Client: The target is the cell division protein ZapA from Peptoniphilus, and the binder is a 63-residue minibinder. I have both sequences.
Target: MAKFKFRDNTLKLDIEDKVYNIDISNFEQSEKLLTIAKDAMEIGDKGNSEKTVETMLMMIQDAIDTILGNGATEEIFKDRKVNLLDLLDLLAYITEEITEFRSNKLERIYSVNRKNELAD
Starting design: MDDILYALLIFAIGIAKMLPKLIKKRRKNRGHSHETEEEEREYEEADEKVLDLIEVLIKDAKK

This is the structural model for those sequences.
Amino acid sequence: MAKFKFRDNTLKLDIEDKVYNIDISNFEQSEKLLTIAKDAMEIGDKGNSEKTVETMLMMIQDAIDTILGNGATEEIFKDRKVNLLDLLDLLAYITEEITEFRSNKLERIYSVNRKNELAD
Amino acid sequence: MDDILYALLIFAIGIAKMLPKLIKKRRKNRGHSHETEEEEREYEEADEKVLDLIEVLIKDAKK
């Protein structure tokens, strides 16, 4: 009897006592995020709006919602005022966890046999 | 590099381009109010956070 199972590509993050799941391999998610990123580049190039701070806050929220799921920042910030520094801290946390998850996945693939041999 | 991390890098660069313009605007209006000094400090801190984020993403991209 042959079996096949896909490896789990889901990263789980606990943010303000709620768990968010990120599918690292989701192409539609990354395409949407790239669209938001290109918009940010365009606004940065033009840059003379009195609403630049407000636009930046909205774009960071949109980026985080694209990664964590629609409504995520609304839920996370339900009891606090949305602000630039907290949004950047959250984005940095998510980014660092994604990079760490990617690194551990690559090392796990290459080093699985070694770790199994050296179990303490 | 994963597509999501690439998109994040481009996004962070875009945000970083907005911050120098905000800081320059505050410097031109320097001396208007105490609020302007606190906002300038906030935007300078945000700039540091965004540059740190870009550095993390660039280091990951070298893989």
How does the starting design sit?

Consultant: As two helices laid against the target's helices. Helix 1 of the binder runs from L5 and L8, near the target's L33, I67 and I98, past F11, which sits among the target's I36, A37, A40, M59, I60, A63 and L91, to K17, which forms a salt bridge with the target's D45. Helix 2 lies along the target's L84, L85, L88, L91 and T95, with K49 paired to the target's D89. At the ends, the binder's D2 and D60 both form salt bridges with the target's R102. All of this, poses and rankings alike, is computed; nothing here has been measured in a laboratory.

Client: The first step makes four swaps on that template: D3S, I13M, G14W and K49W. What happens?

Consultant: In the template, D3 is only marginally near the target's F27 and S30, I13 rests on M41, and G14 leaves a small gap beside A40, M41 and G44. On helix 2, K49 covers L85 and L88 and pairs with D89. The combination ranks far lower, so the template stays. W14 does gain contacts with the target's A40, M41, M56 and M59, but M13 has no steady partner and W49 keeps only a loose brush with D89 and A92. A likely factor is that tryptophan has no charge to offer D89, though the four swaps can't be separated.

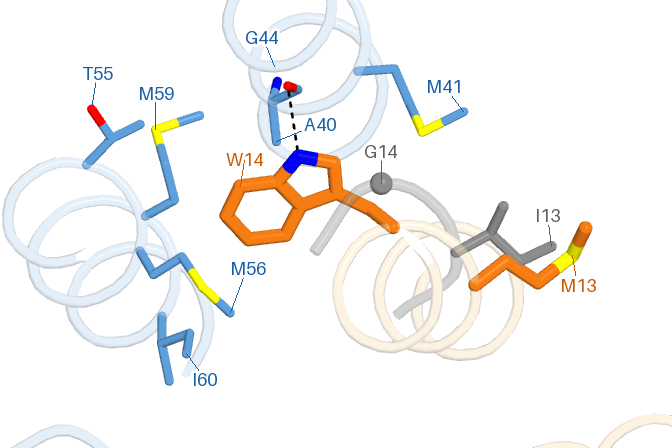
Close-up of G14W and I13M, with old side chains gray, new ones orange and the target's A40, M41, G44, T55, M56, M59 and I60 blue. Only one of the repeated predictions is pictured each time, with dashes for its possible hydrogen bonds; the text goes by what most predictions agree on, which may be fewer bonds.

Client: Next, from the same template, come F11M, G14W and L53M. What do those positions do?

Consultant: F11 fills the hydrophobic pocket I described, G14 is the small residue near M41, and L53 on helix 2 lies on the target's L91, A92 and T95. This step is expected to be a weaker binder, and the template is kept. M11 holds only A37, M59 and A63, while W14 picks up several contacts and M53 keeps all of its own. Perhaps methionine, lacking an aromatic ring, fills the pocket less fully, but the step doesn't isolate that swap.

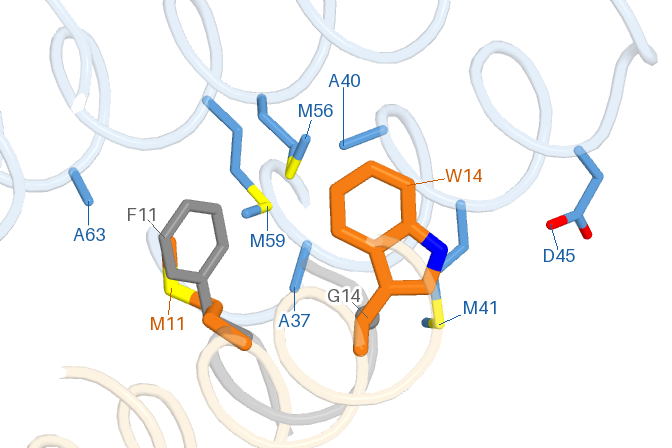
Close-up of F11M and G14W beside the target's A37, A40, M41, D45, M56, M59 and A63.

Client: What about L5D, F11R and K17E together?

Consultant: L5 touches the target's I98, T99 and R102, F11 sits in its pocket, and K17 pairs with D45 while lying over M41 and G44. The result ranks far lower, and the template doesn't change. The prediction settles on no reliable pose, so there are no new contacts to read. The chemistry is unfavorable on its face: two charges enter greasy surroundings, and E17 would face D45 with like charge.

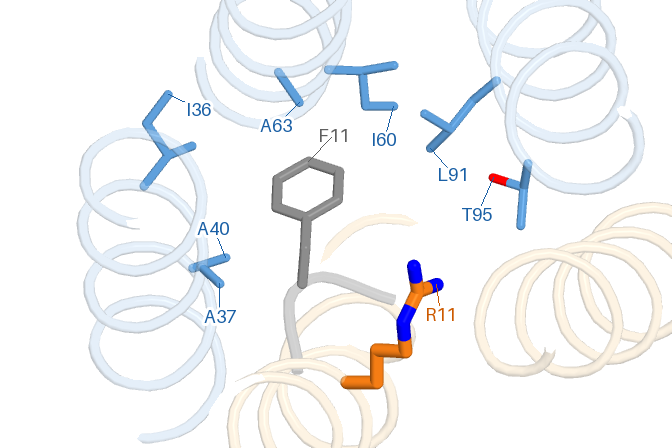
Close-up of F11R, with the variant laid onto the earlier design's pose, near the target's I36, A37, A40, I60, A63, L91 and T95.

Client: The following step goes back to position 3, with D3T, G14M, Y43L and L53M.

Consultant: D3 and G14 have only light contacts in the template. Y43, on helix 2, lies against the target's V53 and L84, and L53 against L91, A92 and T95. Taken together, the swaps rank lower, and the template stands. T3 now rests on F27 and S30, with a backbone H-bond to S30, and M14 reaches A37 and M41. Against that, L43 loses V53 and M53 loses T95. The smaller, non-aromatic leucine may cover less of the target than tyrosine did, but no swap can be blamed alone.

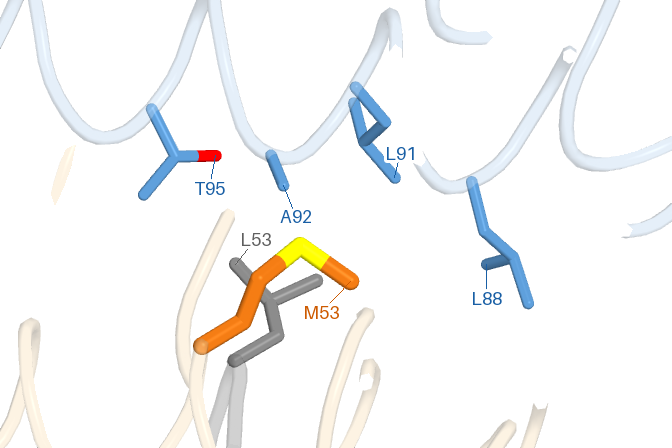
Close-up of L53M next to the target's L88, L91, A92 and T95.

Client: Then L5F, F11N, L22M and A46L?

Consultant: L5 and F11 hold the contacts already given; L22 sits on the target's T52 and V53, and A46 on L84. This one falls far down the ranking, leaving the template as it was. Again the model commits to no dependable pose, so contacts can't explain the drop. One suspect is N11, a polar side chain where the pocket is hydrophobic.

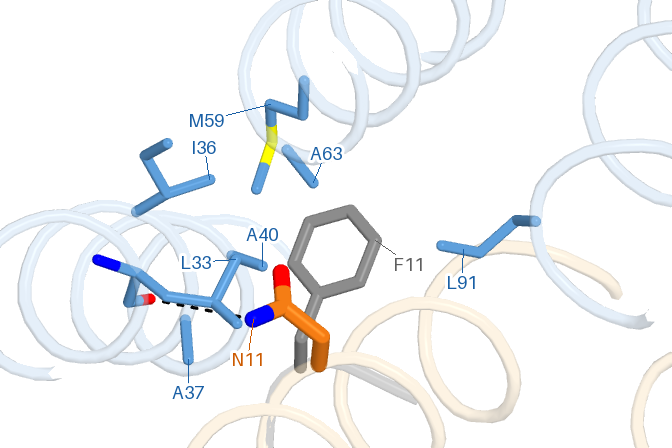
Close-up of F11N around the target's L33, I36, A37, A40, M59, A63 and L91.

Client: Position 3 comes up again in D3F, V56I, D60A and K63Q. What is there beforehand?

Consultant: D3 is marginal, V56 is just within reach of the target's E96, D60 touches T99 and forms a salt bridge with R102, and K63 has an H-bond to S103. With all four swaps the design ranks higher and becomes the new template. F3 now covers the target's F27, S30, E31 and L34, and I56 rests on E96. A60 gives up the salt bridge but still touches T99 and has a backbone H-bond to R102, while Q63 only grazes R102. The large aromatic side chain at 3 probably helps by covering nonpolar surface, though the gain belongs to the set.

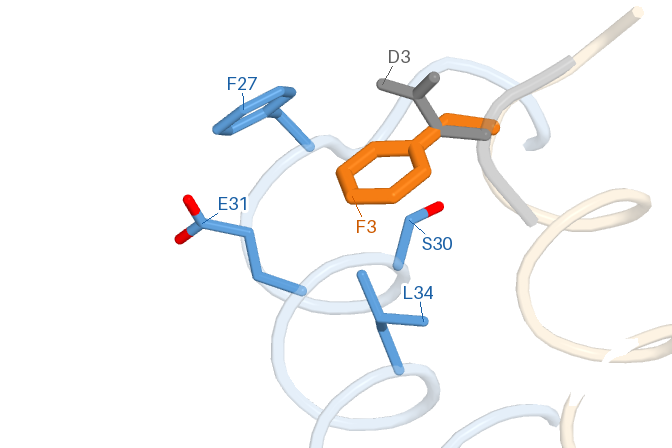
Close-up of D3F with the target's F27, S30, E31 and L34.

Client: From that new template, the next step is F3L, A7V and L8T.

Consultant: All three are on helix 1. F3 has its four new contacts, A7 sits on the target's L33 and L34, and L8 on L33, I67 and T95. The prediction drops far down the ranking, and the template is retained. L3 keeps only S30, V7 keeps both leucines, and T8 retains just a faint touch on T95. Threonine is smaller and more polar than leucine, which may suit this greasy patch poorly, but the swaps arrive together.

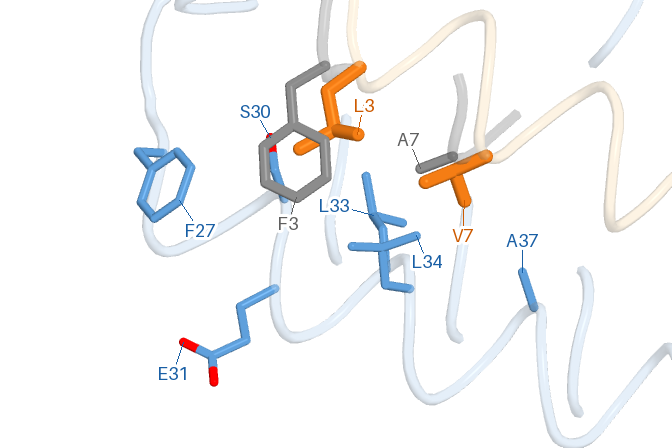
Close-up of A7V and F3L near the target's F27, S30, E31, L33, L34 and A37.

Client: How do K25E, A46V and L53F fare?

Consultant: K25 is loosely near the target's E50, A46 touches L84, and L53 sits on L91, A92 and T95. Together they are expected to make a weaker binder, so the template carries on. V46 actually gains L85 and L88, and F53 keeps its three contacts, while E25 has no steady partner. Swapping a positive charge for a negative one near E50 is a plausible cost, but the local contacts don't settle the matter.

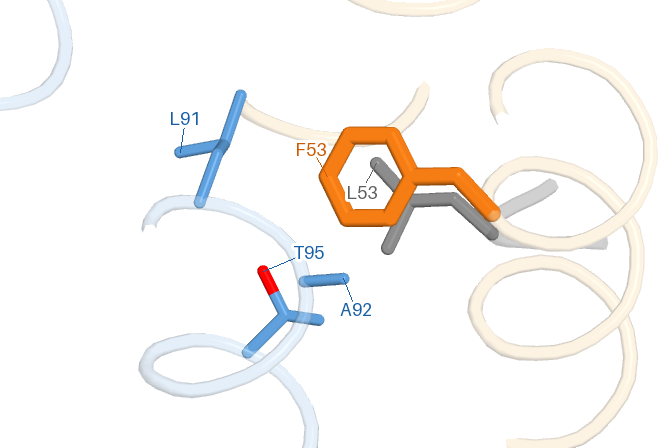
Close-up of L53F against the target's L91, A92 and T95.

Client: And M1Y, F11G, K25R and K49H?

Consultant: M1 is barely in reach of the target's R102, and K25 of E50; F11 fills its pocket and K49 pairs with D89. The step ranks far lower, and the template holds. G11 only skims A37 and A40, Y1 finds nothing steady, and R25 stays marginal. H49 has an H-bond to D89 but loses L85 and L88. Glycine has no side chain to fill a pocket, which is probably a good part of the loss.

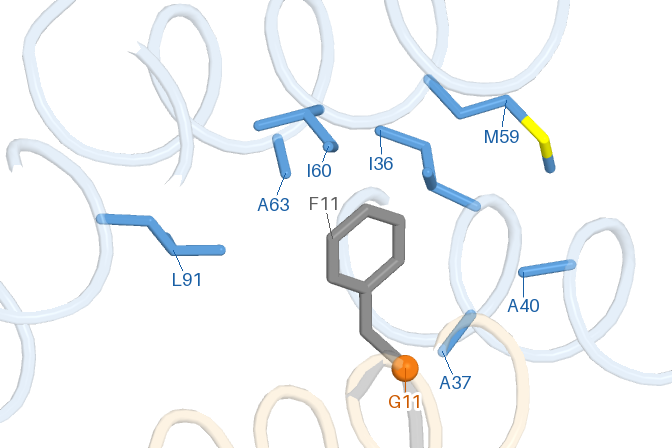
Close-up of F11G among the target's I36, A37, A40, M59, I60, A63 and L91.

Client: Next is M1I, F3Y, L22V and I56A.

Consultant: The template has M1 loosely near R102, F3 on F27, S30, E31 and L34, L22 on T52 and V53, and I56 on E96. The set ranks lower and isn't adopted. I1 gains the target's I24, I98 and R102, and V22 keeps both its partners, but Y3 holds only S30 and A56 touches nothing steadily. Tyrosine's added hydroxyl may sit less comfortably against nonpolar surface, and alanine is simply short.

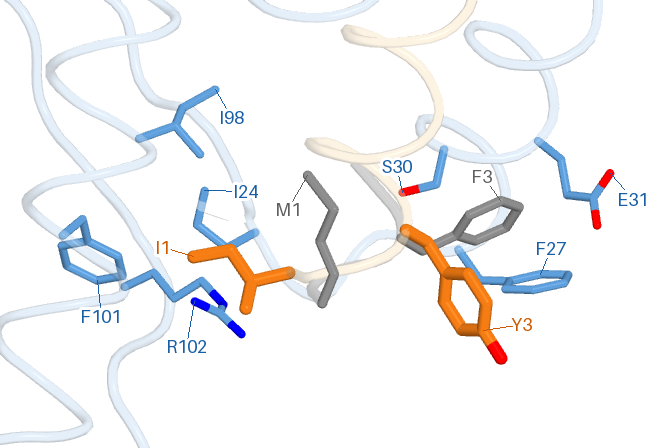
Close-up of F3Y and M1I by the target's I24, F27, S30, E31, I98, F101 and R102.

Client: What about K28E, D47Y and L53I?

Consultant: K28 and D47 have no steady contact with the target; L53 lies on L91, A92 and T95. This combination ranks higher and is the new template. I53 keeps exactly the same three partners, and E28 and Y47 still touch nothing steadily. The contacts therefore don't explain the gain, and it can't be assigned to any one swap.

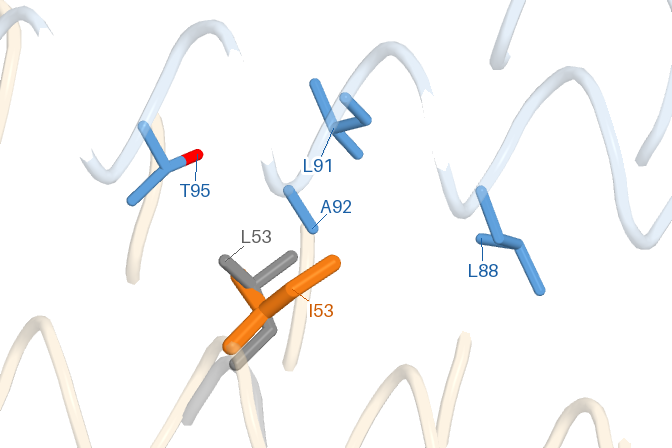
Close-up of L53I beside the target's L88, L91, A92 and T95.

Client: On this template, the step is I4L, I15V and A61L.

Consultant: I4 touches the target's I98 and has a backbone H-bond to S30, I15 sits on M56 and I60, and A61 touches nothing. The ranking is about level, so the template isn't replaced. L4 keeps the backbone H-bond but loses I98, V15 loses I60, and L61 just reaches R102. All three stay nonpolar, which may be why little changes.

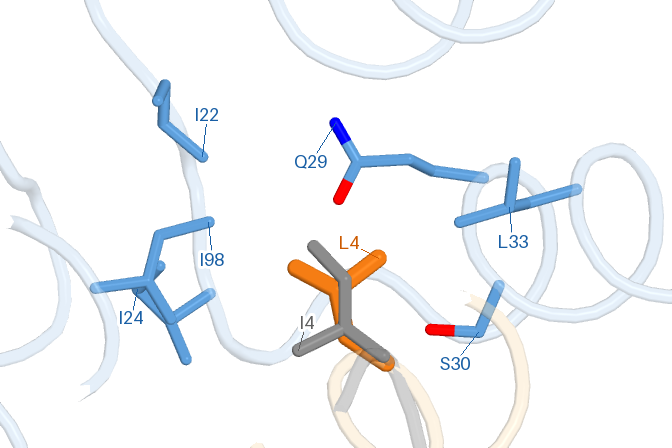
Close-up of I4L near the target's I22, I24, Q29, S30, L33 and I98.

Client: F3L returns next, with I4L, Y6K and A61L.

Consultant: F3 and I4 are as before, Y6 rests on the target's L34, and A61 is free. There is no real change in rank, and the template remains. L3 keeps F27 and S30, L4 has only light contacts, K6 loses L34, and L61 grazes R102. Leucine is still nonpolar at 3, so it may be a tolerable stand-in there; that would point to the other swaps for the earlier large drop with F3L, without proving it.

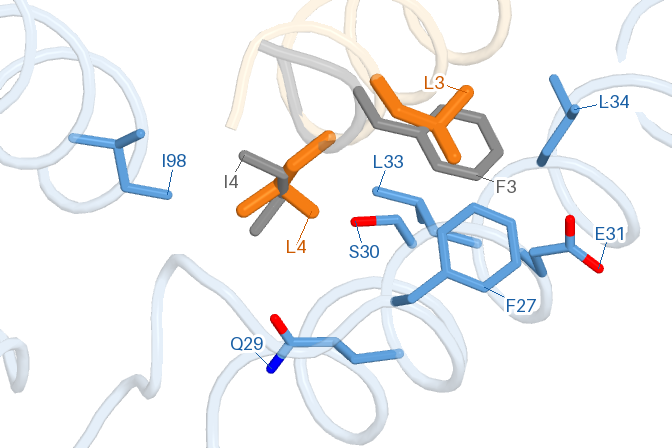
Close-up of F3L and I4L around the target's F27, Q29, S30, E31, L33, L34 and I98.

Client: And N29K, T36S and D52N?

Consultant: None of the three old residues has a steady target contact. The outcome is a near tie, with the template kept. The new residues touch nothing either, which fits positions facing away from the target.

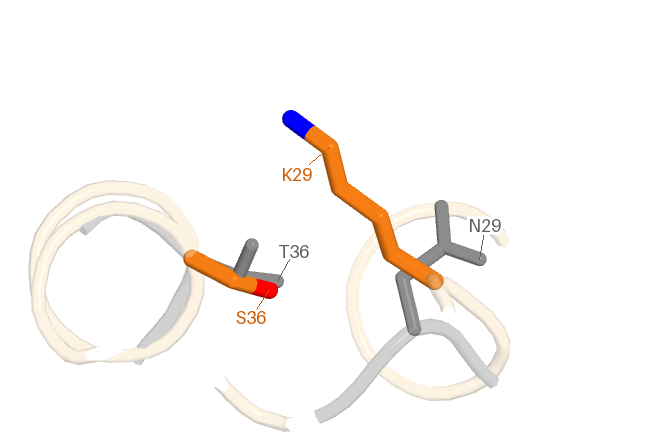
Close-up of N29K and T36S, with no target residue close enough to be drawn.

Client: Then F11V, I15L and L19F, all on helix 1.

Consultant: F11 fills its seven-residue pocket, I15 touches the target's M56 and I60, and L19 touches M56. The trio is expected to be a weaker binder, and the template stays put. V11 keeps only I36 and A37, L15 holds both partners, and F19 adds L84. Valine is probably too small to fill the space phenylalanine occupied.

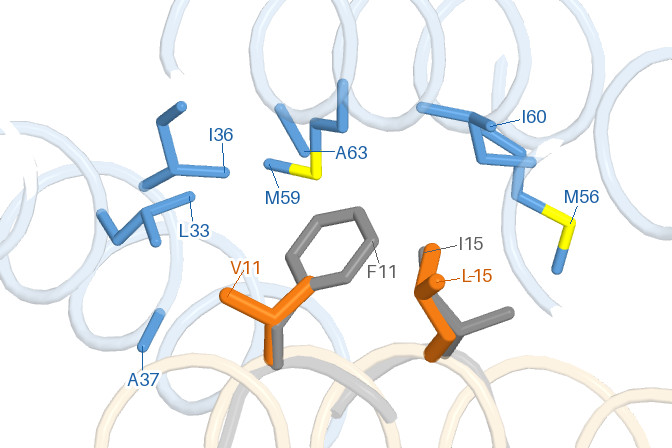
Close-up of F11V and I15L with the target's L33, I36, A37, M56, M59, I60 and A63.

Client: What do I4L, L5I and M18I do?

Consultant: I4 has its contacts with S30 and I98, L5 touches I98 and T99, and M18 spans the target's A40, I43, T52 and M56. The swaps rank about even with the template, which is not replaced. L4 keeps both contacts, I5 moves to R102, and I18 keeps I43 and M56. Exchanging one nonpolar side chain for another of similar size seems to cost little here.

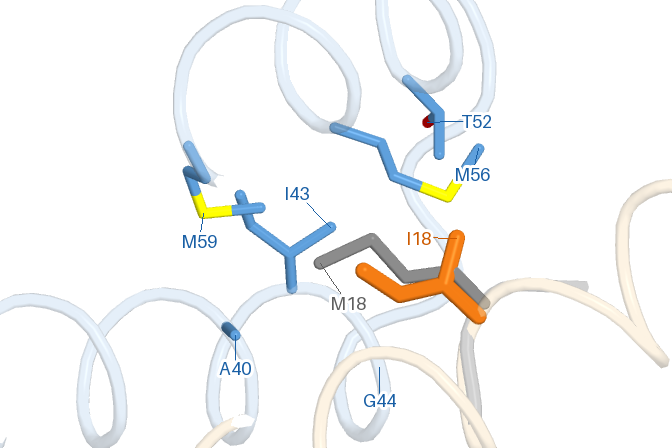
Close-up of M18I by the target's A40, I43, G44, T52, M56 and M59.

Client: So which design comes out on top, and how does it differ from the start?

Consultant: The template from the K28E, D47Y and L53I step, which also carries D3F, V56I, D60A and K63Q. It ranks higher than the starting design.
Best design: MDFILYALLIFAIGIAKMLPKLIKKRRENRGHSHETEEEEREYEEAYEKVLDIIEILIKAAKQ

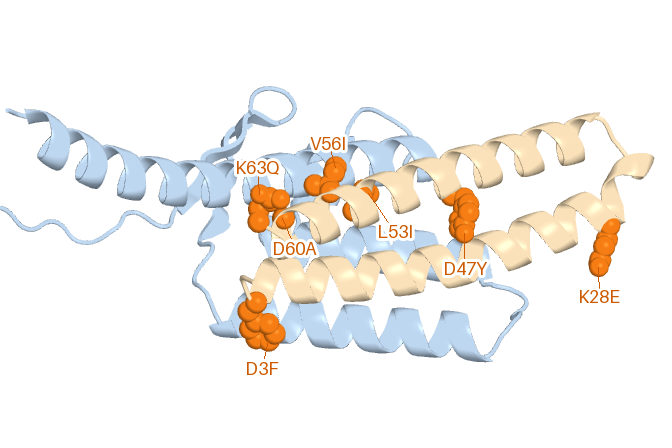
The whole final complex, target pale blue and binder pale orange, with the side chains that differ from the start as orange spheres.

Client: What does this target want from a binder?

Consultant: The predictions favor a large aromatic at position 11, in the pocket lined by the target's I36, A37, A40, M59, I60, A63 and L91. Methionine, arginine, asparagine, glycine and valine all appear there in lower-ranking sets, though never alone. Position 3 favors a bulky nonpolar side chain over F27 and S30: phenylalanine arrives with a gain, leucine has mixed results, and serine, threonine and tyrosine sit in lower-ranking sets.

Positions 5 and 8 want nonpolar side chains near the target's L33, I67 and I98. Isoleucine at 5 looks tolerable, whereas aspartate or phenylalanine there, or threonine at 8, comes with a large drop. Lysine suits 17 and 49, facing the target's D45 and D89; every set that replaces either one ranks far lower. At 53, isoleucine is in the best design, while methionine and phenylalanine appear only in lower-ranking sets.

Avoid putting charge or polarity into the hydrophobic stretch, and be wary of filling the small spot at 14, since tryptophan and methionine add contacts there without any set ranking higher. Positions 4 and 18 seem to accept similar nonpolar swaps, and 29, 36 and 52, away from the target, look free to vary. Because the swaps always come in groups, these are leanings to test one at a time.